# Designing a minibinder for the FAD-binding domain of azaL

The target is the FAD-binding PCMH-type domain of the *Aspergillus niger* FAD-linked oxidoreductase azaL.

Target sequence: TTYDAPTYIGAIKPATVKDIQNIVTLAASNKIPFLATAGGHGATITYVNCTNGIEIDISNFNTVSIDASNNTMTVGGAVRFEDIIPPLYEAGKELPTGTAPCVGLVGATIGGGIGNLQGLHGLILDSLLSVELVTPSGDVLTVSTSENADLFWAIRGAGANFGIITSATYKIYNA

Starting binder: EKWQVVFIIEFADEEARREFIEEFRKRPDKIKKALKLPGFTVTLEPVEKDGEPYLIITFEEEEN

Co-folded model of the target and the binder:
């Protein structure tokens, strides 16, 4: 069987998770296909019968937040490696990140087919604590070893995110 | 026409894909429940593109 690339009739750039929920819910109710993109770099792709669908560009989800006392970093789904370096440095923290600056952090963490990044994939994946995911039904789920663990297995095992990852939380380390 | 949710996953190699399929088949109902797709049928279609192994996962609404 041949994989055909989706076609689009328009694009939406949501500002909030609620915006994504509304778009997904409206698309599902009207049986309109959609695909999530991160500013042209594939972080998460969800296809719903992909002819003449809507592109959901999540590039606004680009924040980096460090909780230094708990050694965690929470990033938006469209965050790139270059985006985390200054906040980590200012906090005196680190995460294994020795790859190209324009590569998406979440995509590199969960990407099952990024062969030249497989070593980095394993190191970053060991640090992944949880993700926030908008499902095809419009629900927001926390996915971790303790919550929705079967979805977490799928994400960690093959990058099968089953939705749109809007944020991810990582364990970080003292520099 | 039926509502479908389709995911396409690229794997590093055929063994990784085989292991994923084997483990996924142990838990499809829990995944469907978490996604709020009860009653959807799930199909797994291994495919090859440009020498790379892919898996197409389709959740399809049951006909009434």
């Amino acid at each position: 069987t041949t994989y055909d690339a989706p076609t689009y009739i328009g694009a939406i750039k949501p500002a909030t998770v609620k915006d994504i929920q509304n778009i997904v819910t409206l698309a599902a109710s009207n049986k309109i296909p959609f695909l999530a993109t991160a500013g042209g770099h594939g972080a998460t792709i969800t296809y719903v019968n992909c002819t003449n669908g809507i592109e959901i560009d999540i590039s606004n989800f680009n924040t980096v937040s460090i909780d230094a006392s708990n050694n965690t970093m929470t990033v938006g789904g469209a965050v790139r490696f270059e985006d985390i370096i200054p906040p980590l440095y200012e906090a005196g923290k680190e995460l294994p990140t020795g790859t190209a600056p324009c590569v998406g952090l979440v995509g590199a963490t969960i990407g099952g087919g990024i062969g030249n990044l497989q070593g980095l994939h394993g190191l970053i994946l060991d640090s992944l604590l949880s993700v926030e995911l908008v499902t095809p039904s419009g629900d927001v789920l926390t996915v971790s070893t303790s919550e929705n663990a079967d979805l977490f297995w799928a994400i960690r095992g093959a990058g099968a995110n089953f939705g749109i990852i809007t944020s991810a939380t990582y364990k970080i380390y003292n520099a | 026409e039926k509502w479908q949710v389709v995911f396409i996953i690229e794997f590093a190699d055929e063994e990784a894909r085989r292991e994923f399929i084997e483990e996924f088949r142990k838990r499809p109902d829990k995944i469907k429940k978490a996604l709020k797709l009860p009653g959807f049928t799930v199909t797994l279609e291994p495919v090859e593109k440009d020498g790379e192994p892919y898996l197409i996962i389709t959740f399809e609404e049951e006909e009434n």

Every structure here is a model, and every binding outcome is a prediction drawn from a modeled interface, not a measurement.

## Step 1: V5I/I9L/E45F

Judged against the running best, for now the starting binder, V5I/I9L/E45F confers essentially no change in predicted binding. Two conservative replacements fall in the binder's first strand, and an aromatic ring replaces an acid in its second. Neither design docks convincingly, so there are no contacts to compare. The starting binder stays.

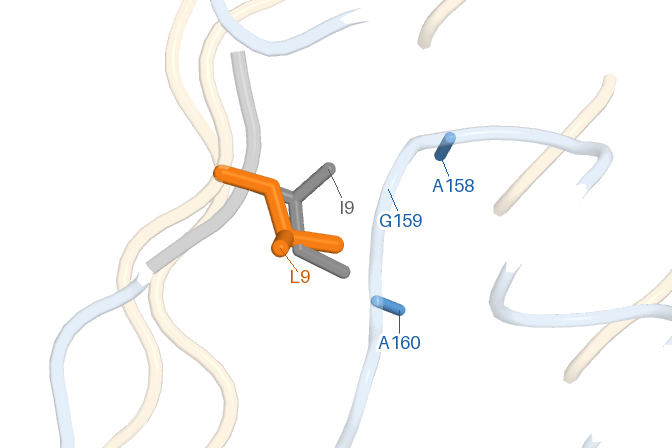
I9L near target A158, G159 and A160, with the old side chain gray, the new one orange and target residues blue. Here and below, any dashes link polar atoms that lie close in one sampled model; the discussion ignores those that don't recur across predictions.

## Step 2: W3Y/E23R/K49E

Variant W3Y/E23R/K49E brings a predicted loss of affinity. It shrinks an aromatic ring in the binder's opening loop and reverses charges in its helix and second strand. Placement on the target remains uncertain, leaving the loss unexplained, and the variant is dropped.

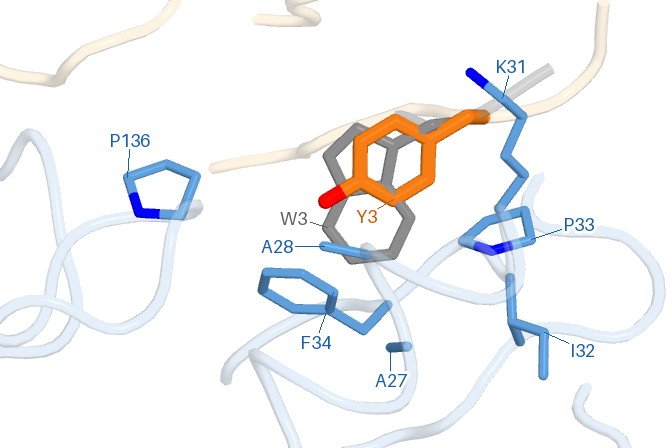
W3Y near target A28, K31 and P136, with the old binder superposed on the new pose.

## Step 3: V6M/F24W/A34T

If the binder undergoes V6M/F24W/A34T, its complex is expected to form less readily. All three side chains grow, one in the first strand and two in the helix. Without a reliable docked model, no contact accounts for the result. The starting binder remains the running best.

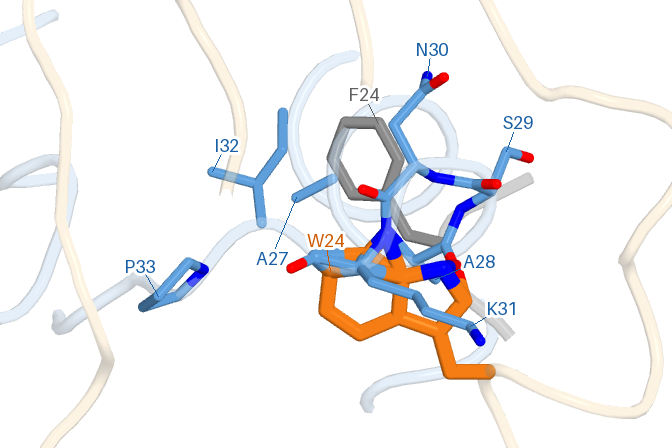
F24W near target residues A27 to P33, with the old binder superposed on the new pose.

## Step 4: E1S/Q4R/P28Q

What E1S/Q4R/P28Q produces is much tighter predicted binding. The binder now takes a defined position on the target, yet the new side chains do little there: S1 grazes target K31, while R4 in the first strand and Q28 in the helix make no lasting contact. Proline lacks the backbone NH that a helix needs for hydrogen bonding, so its removal may steady the fold, though nothing isolates that effect. This becomes the running best.

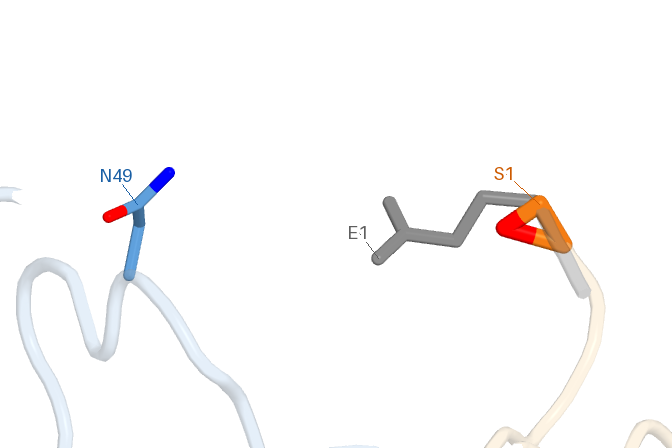
E1S at the binder's N-terminus, shown with target N49.

## Step 5: E10R/I31A/F59M

The predicted binding call for E10R/I31A/F59M is a large loss. In the running best, helix residue I31 rests against target D150 and L151, while strand residues E10 and F59 lightly touch the target's G112/G113/A158 patch and F162, respectively. The variant has no dependable placement. Alanine may be too short to cover target L151, but the charge reversal and lost ring could also matter. None is kept.

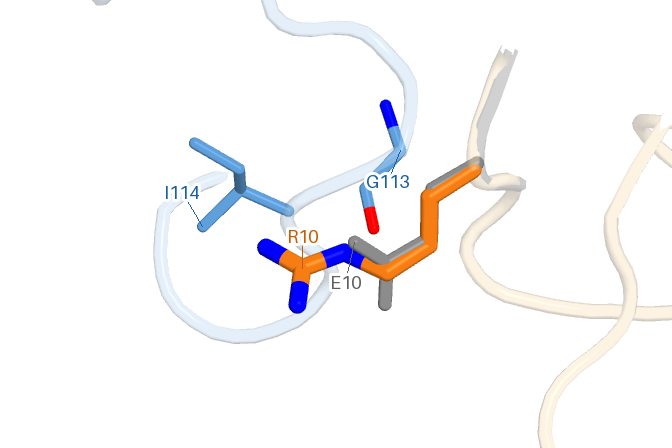
E10R near target G113 and I114, with the variant superposed on the earlier design's pose.

## Step 6: S1N/E23L/E61P

The modeled binding verdict for S1N/E23L/E61P is a worsening. In the helix, L23 lies against target W153 just as E23 does. The losses lie elsewhere: N1 gives up the light touch on target K31, P61 cannot keep the loop glutamate's salt bridge to that lysine, and binder W3 leaves target P136. The binder's ends appear to lose their hold, and the variant is set aside.

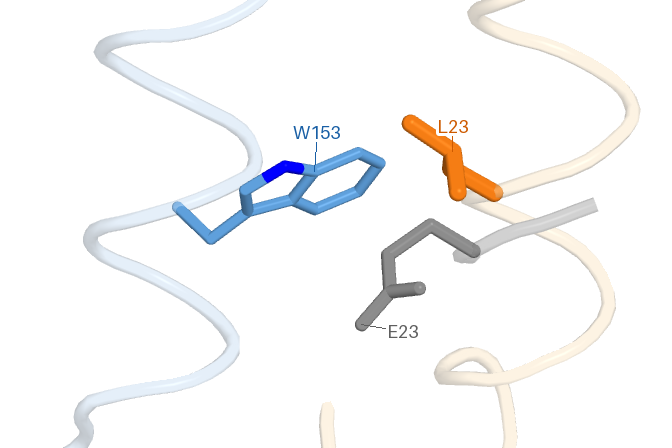
E23L beside target W153.

## Step 7: A12G/R27Y

Against the running best, A12G/R27Y confers greatly diminished predicted binding. Loop residue A12 only skims target G113 and Q118, whereas helix residue R27 lies against target D150 and W153 and forms a salt bridge with D150. Tyrosine offers a flat surface but no positive charge, which may be why the docking becomes uncertain. The running best stands.

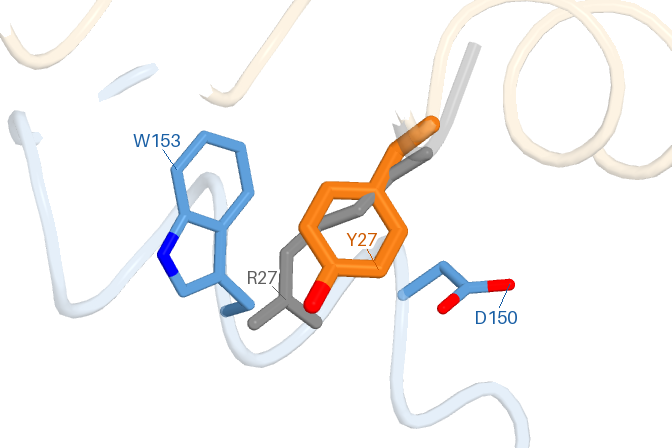
R27Y beside target D150 and W153.

## Step 8: F7W/A34L

Variant F7W/A34L lowers predicted affinity. In the first strand, W7 keeps the phenylalanine's contact with target F162. In the helix, L34 settles against target N148 and L151, which alanine only brushes. Binder L35 also gains a hydrogen bond to the backbone at target S137, and binder F59 closes on target F162. These added contacts do not explain the loss, and the pair is not carried forward.

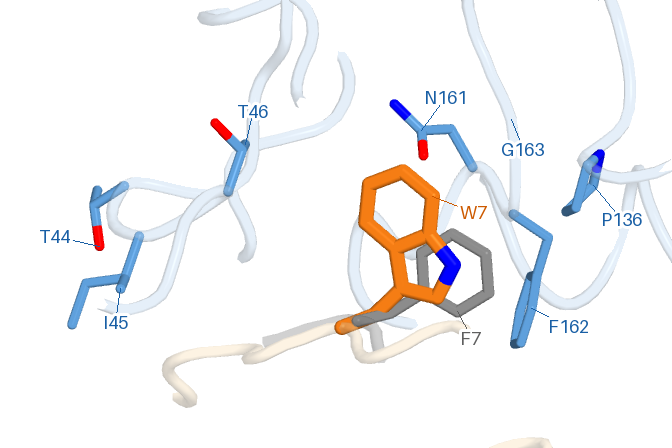
F7W among target I45, P136, F162 and their neighbors.

## Step 9: W3Y/R4E/E23R

With W3Y/R4E/E23R, the complex is predicted to form less readily. Binder W3 lies across target A28 and P136; Y3 keeps A28 but trades the packing on P136 for a hydrogen bond to its backbone. E4 gains a faint contact with target Y47, and R23 still leans on target W153. The broader tryptophan ring may suit this nonpolar patch better, although two charge reversals cloud the comparison. The variant is dropped.

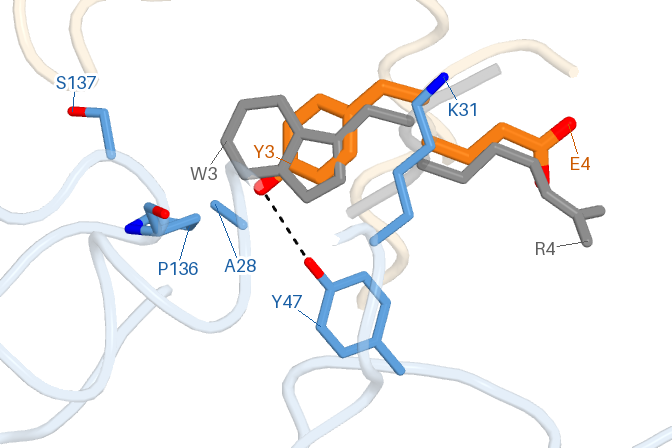
W3Y and R4E near target A28, K31, Y47 and P136.

## Step 10: R27N/L35F/K36G

R27N/L35F/K36G produces much weaker modeled binding. The replacements remove the salt bridges from binder R27 to target D150 and from loop residue K36 to target D139. They also put a rigid ring where helix residue L35 fits among target T135, L151 and F162. The model no longer places the binder reliably, and lost charge or crowding could each contribute. The running best is unchanged.

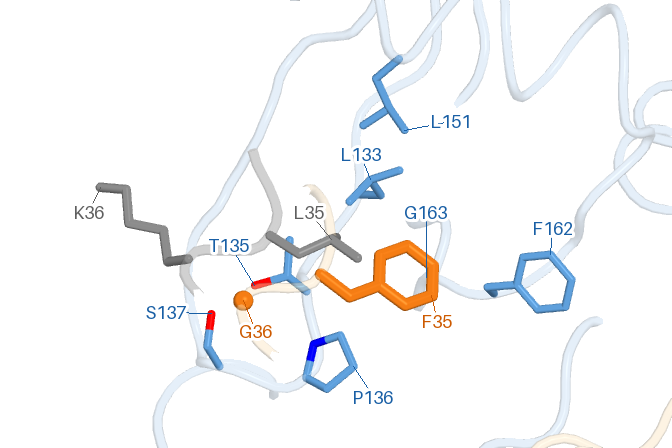
L35F and K36G near target T135, S137, L151 and F162.

## Step 11: V6F/F20W/R27D

For V6F/F20W/R27D, the computed binding call is a large loss. Before replacement, strand residue V6 meets target Y47, and helix residue F20 sits against target W153 and A158. Both grow bulkier, while D27 puts an acid where arginine pairs with target D150. Repulsion and crowding are plausible reasons why no trustworthy complex emerges. Nothing is kept.

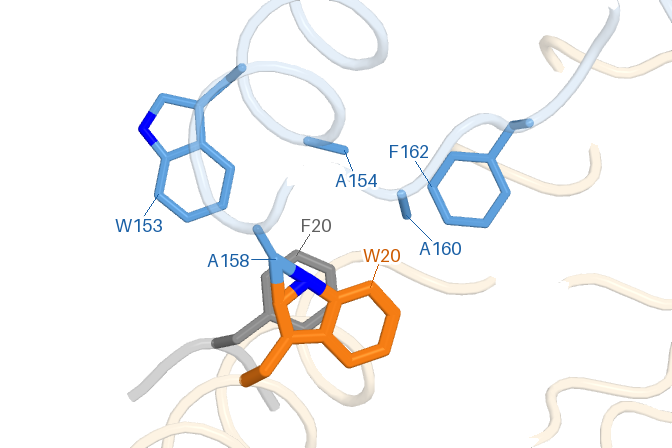
F20W among target W153, A154, A158, A160 and F162.

## Step 12: E23Y/L35M

The predicted verdict on E23Y/L35M is much worse binding. The binder loses its defined position, and with it the contacts of E23 with target W153 and of L35 with target T135, L151 and F162. Leucine and arginine at binder position 23 both preserve docking, so suspicion leans toward flexible methionine replacing branched L35, though a bulky Y23 cannot be excluded. The variant is discarded.

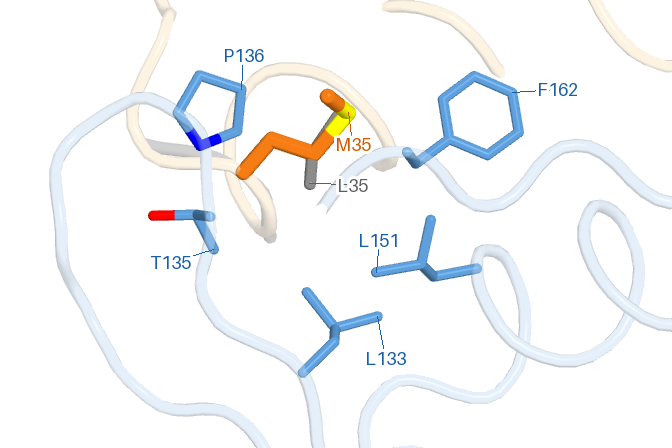
L35M near target T135, P136, L151 and F162.

## Step 13: K30R/K36G

Relative to the running best, K30R/K36G confers improved predicted binding. In the helix, K30 merely rests against target D150; R30 adds a salt bridge, for which its forked guanidinium group is well suited. G36 gives up the bridge to target D139 and just touches target S137. Neighboring binder L35 shifts from target T135 to P136 and gains a backbone hydrogen bond at S137, perhaps helped by glycine's flexibility. Both replacements enter the running best, and the presence of K36G here suggests that step 10 suffers mainly from its other changes.

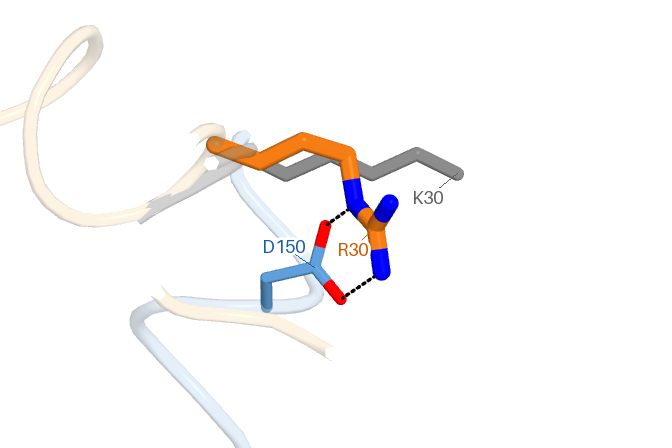
K30R beside target D150.

## Step 14: F24V/R30Y/G36M

Variant F24V/R30Y/G36M gives a large predicted drop in affinity. Helix residue F24 spans target W153 and F162, a reach that valine probably cannot match. Y30 removes the new salt bridge to target D150, and M36 restricts the loop near target S137. The variant's placement is too uncertain to separate these effects, and it is dropped.

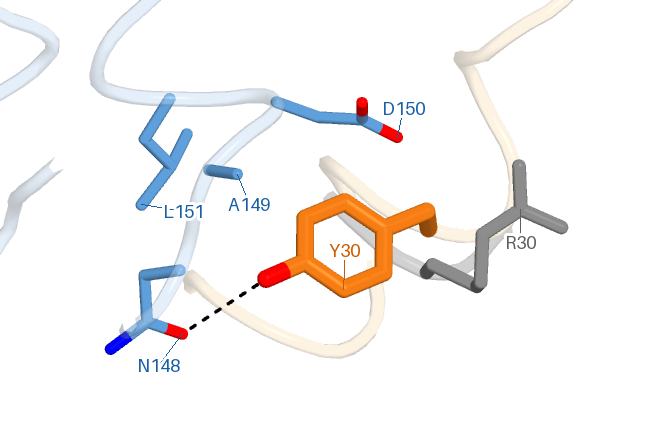
R30Y near target N148, A149, D150 and L151.

## Step 15: F11Y/A12G/G36S

If the binder takes on F11Y/A12G/G36S, the modeled complex forms less readily. Y11, in the first strand, extends a light contact with target A158 to G157, and G12 still skims target Q118. S36 hydrogen-bonds to target D139, binder L35 moves from target P136 back to T135, and binder F59 gains target F162. These exchanges give no clear cause, and the running best stays. Docking survives A12G here, which points toward R27Y as the main problem in step 7.

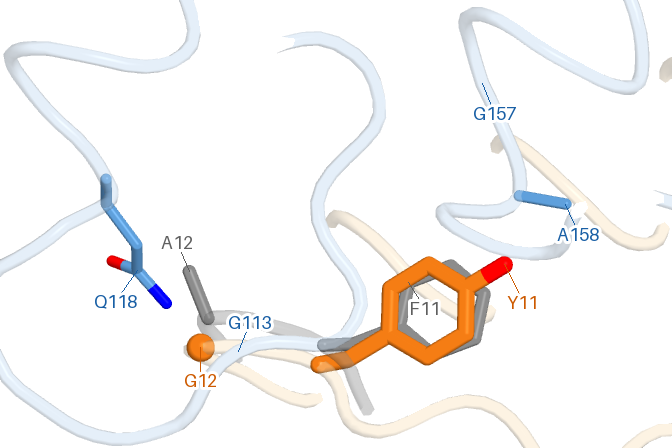
F11Y and A12G near target G113, Q118, G157 and A158.

## Step 16: K2P/I8T/A34L

What K2P/I8T/A34L yields is tighter predicted binding. P2, in the opening loop, gains a slight contact with target K31, while strand residue T8 loosens the isoleucine's contact with target Y3. L34 again fills out against target N148 and L151, and binder L35 and F59 add packing on target T135 and F162, respectively. This fuller nonpolar fit plausibly helps. A34L also appears in the loss at step 8, so F7W may be the liability there, but the backgrounds differ. All three replacements join the running best.

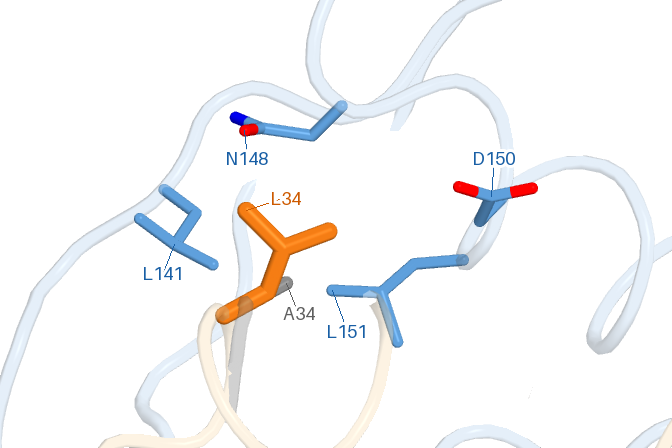
A34L among target L141, N148, D150 and L151.

## Step 17: F20I/R27Q

The binding call for F20I/R27Q is a large predicted loss. Isoleucine removes the ring that binder F20 sets against target W153 and A158, and neutral glutamine cannot reproduce the salt bridge from binder R27 to target D150. The binder again lacks a settled position, and neither replacement is kept.

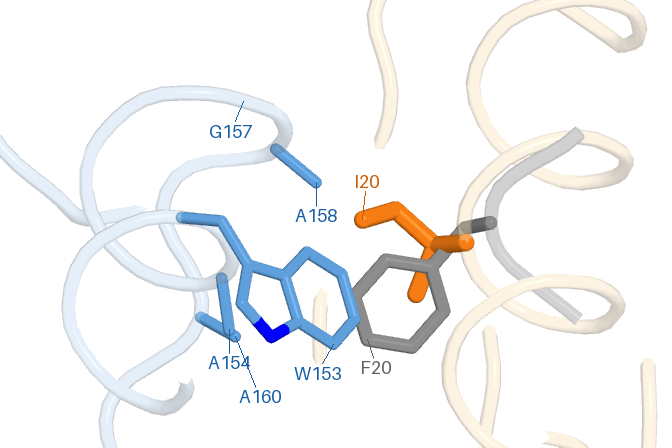
F20I near target W153, A154, G157 and A158.

## The overall best design

The best design comes from step 16 and carries E1S/K2P/Q4R/I8T/P28Q/K30R/A34L/K36G. Its interface is modeled with confidence, and its predicted binding is far better than that of the starting binder.

Final binder: SPWRVVFTIEFADEEARREFIEEFRKRQDRIKKLLGLPGFTVTLEPVEKDGEPYLIITFEEEEN

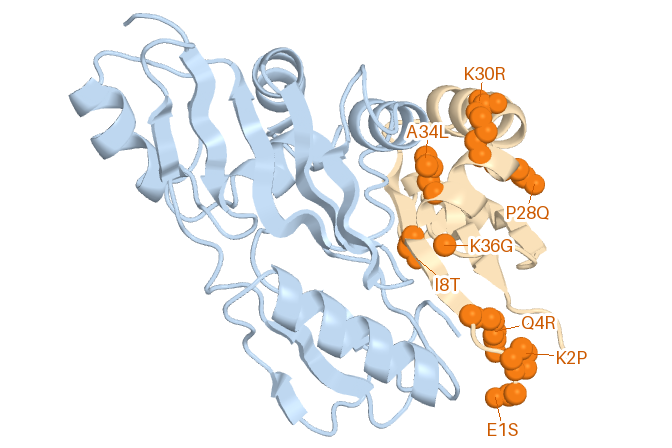
The final complex, with the target pale blue, the binder pale orange and side chains that differ from the start as orange spheres.

## What this target wants from a binder

The predictions favor an unbroken binder helix that presents both positive charge and nonpolar surface. Arginines at binder positions 27 and 30 pair with target D150. Phenylalanines at 20 and 24 meet target W153, also reaching A158 and F162, respectively. Branched aliphatic side chains at 31, 34 and 35 gather around target L151, and a flexible glycine at 36 accompanies the backbone hydrogen bond from binder L35 to target S137.

Beside the helix, the models favor a nonpolar strand face: binder F7, I57 and F59 against target F162, and I9 and F11 against target A158. Binder W3, V5 and L37 cover target P136, while S1 and an acid at 61 hold target K31.

The predictions argue most consistently against replacing binder R27, since every variant that does so loses its defined placement. They also disfavor resizing F20 or F24, trimming I31, exchanging L35, or giving up W3 or E61. Each of these changes comes with others, so the individual assignments remain inferences. An added hydrogen bond or a larger ring does not by itself ensure better predicted binding.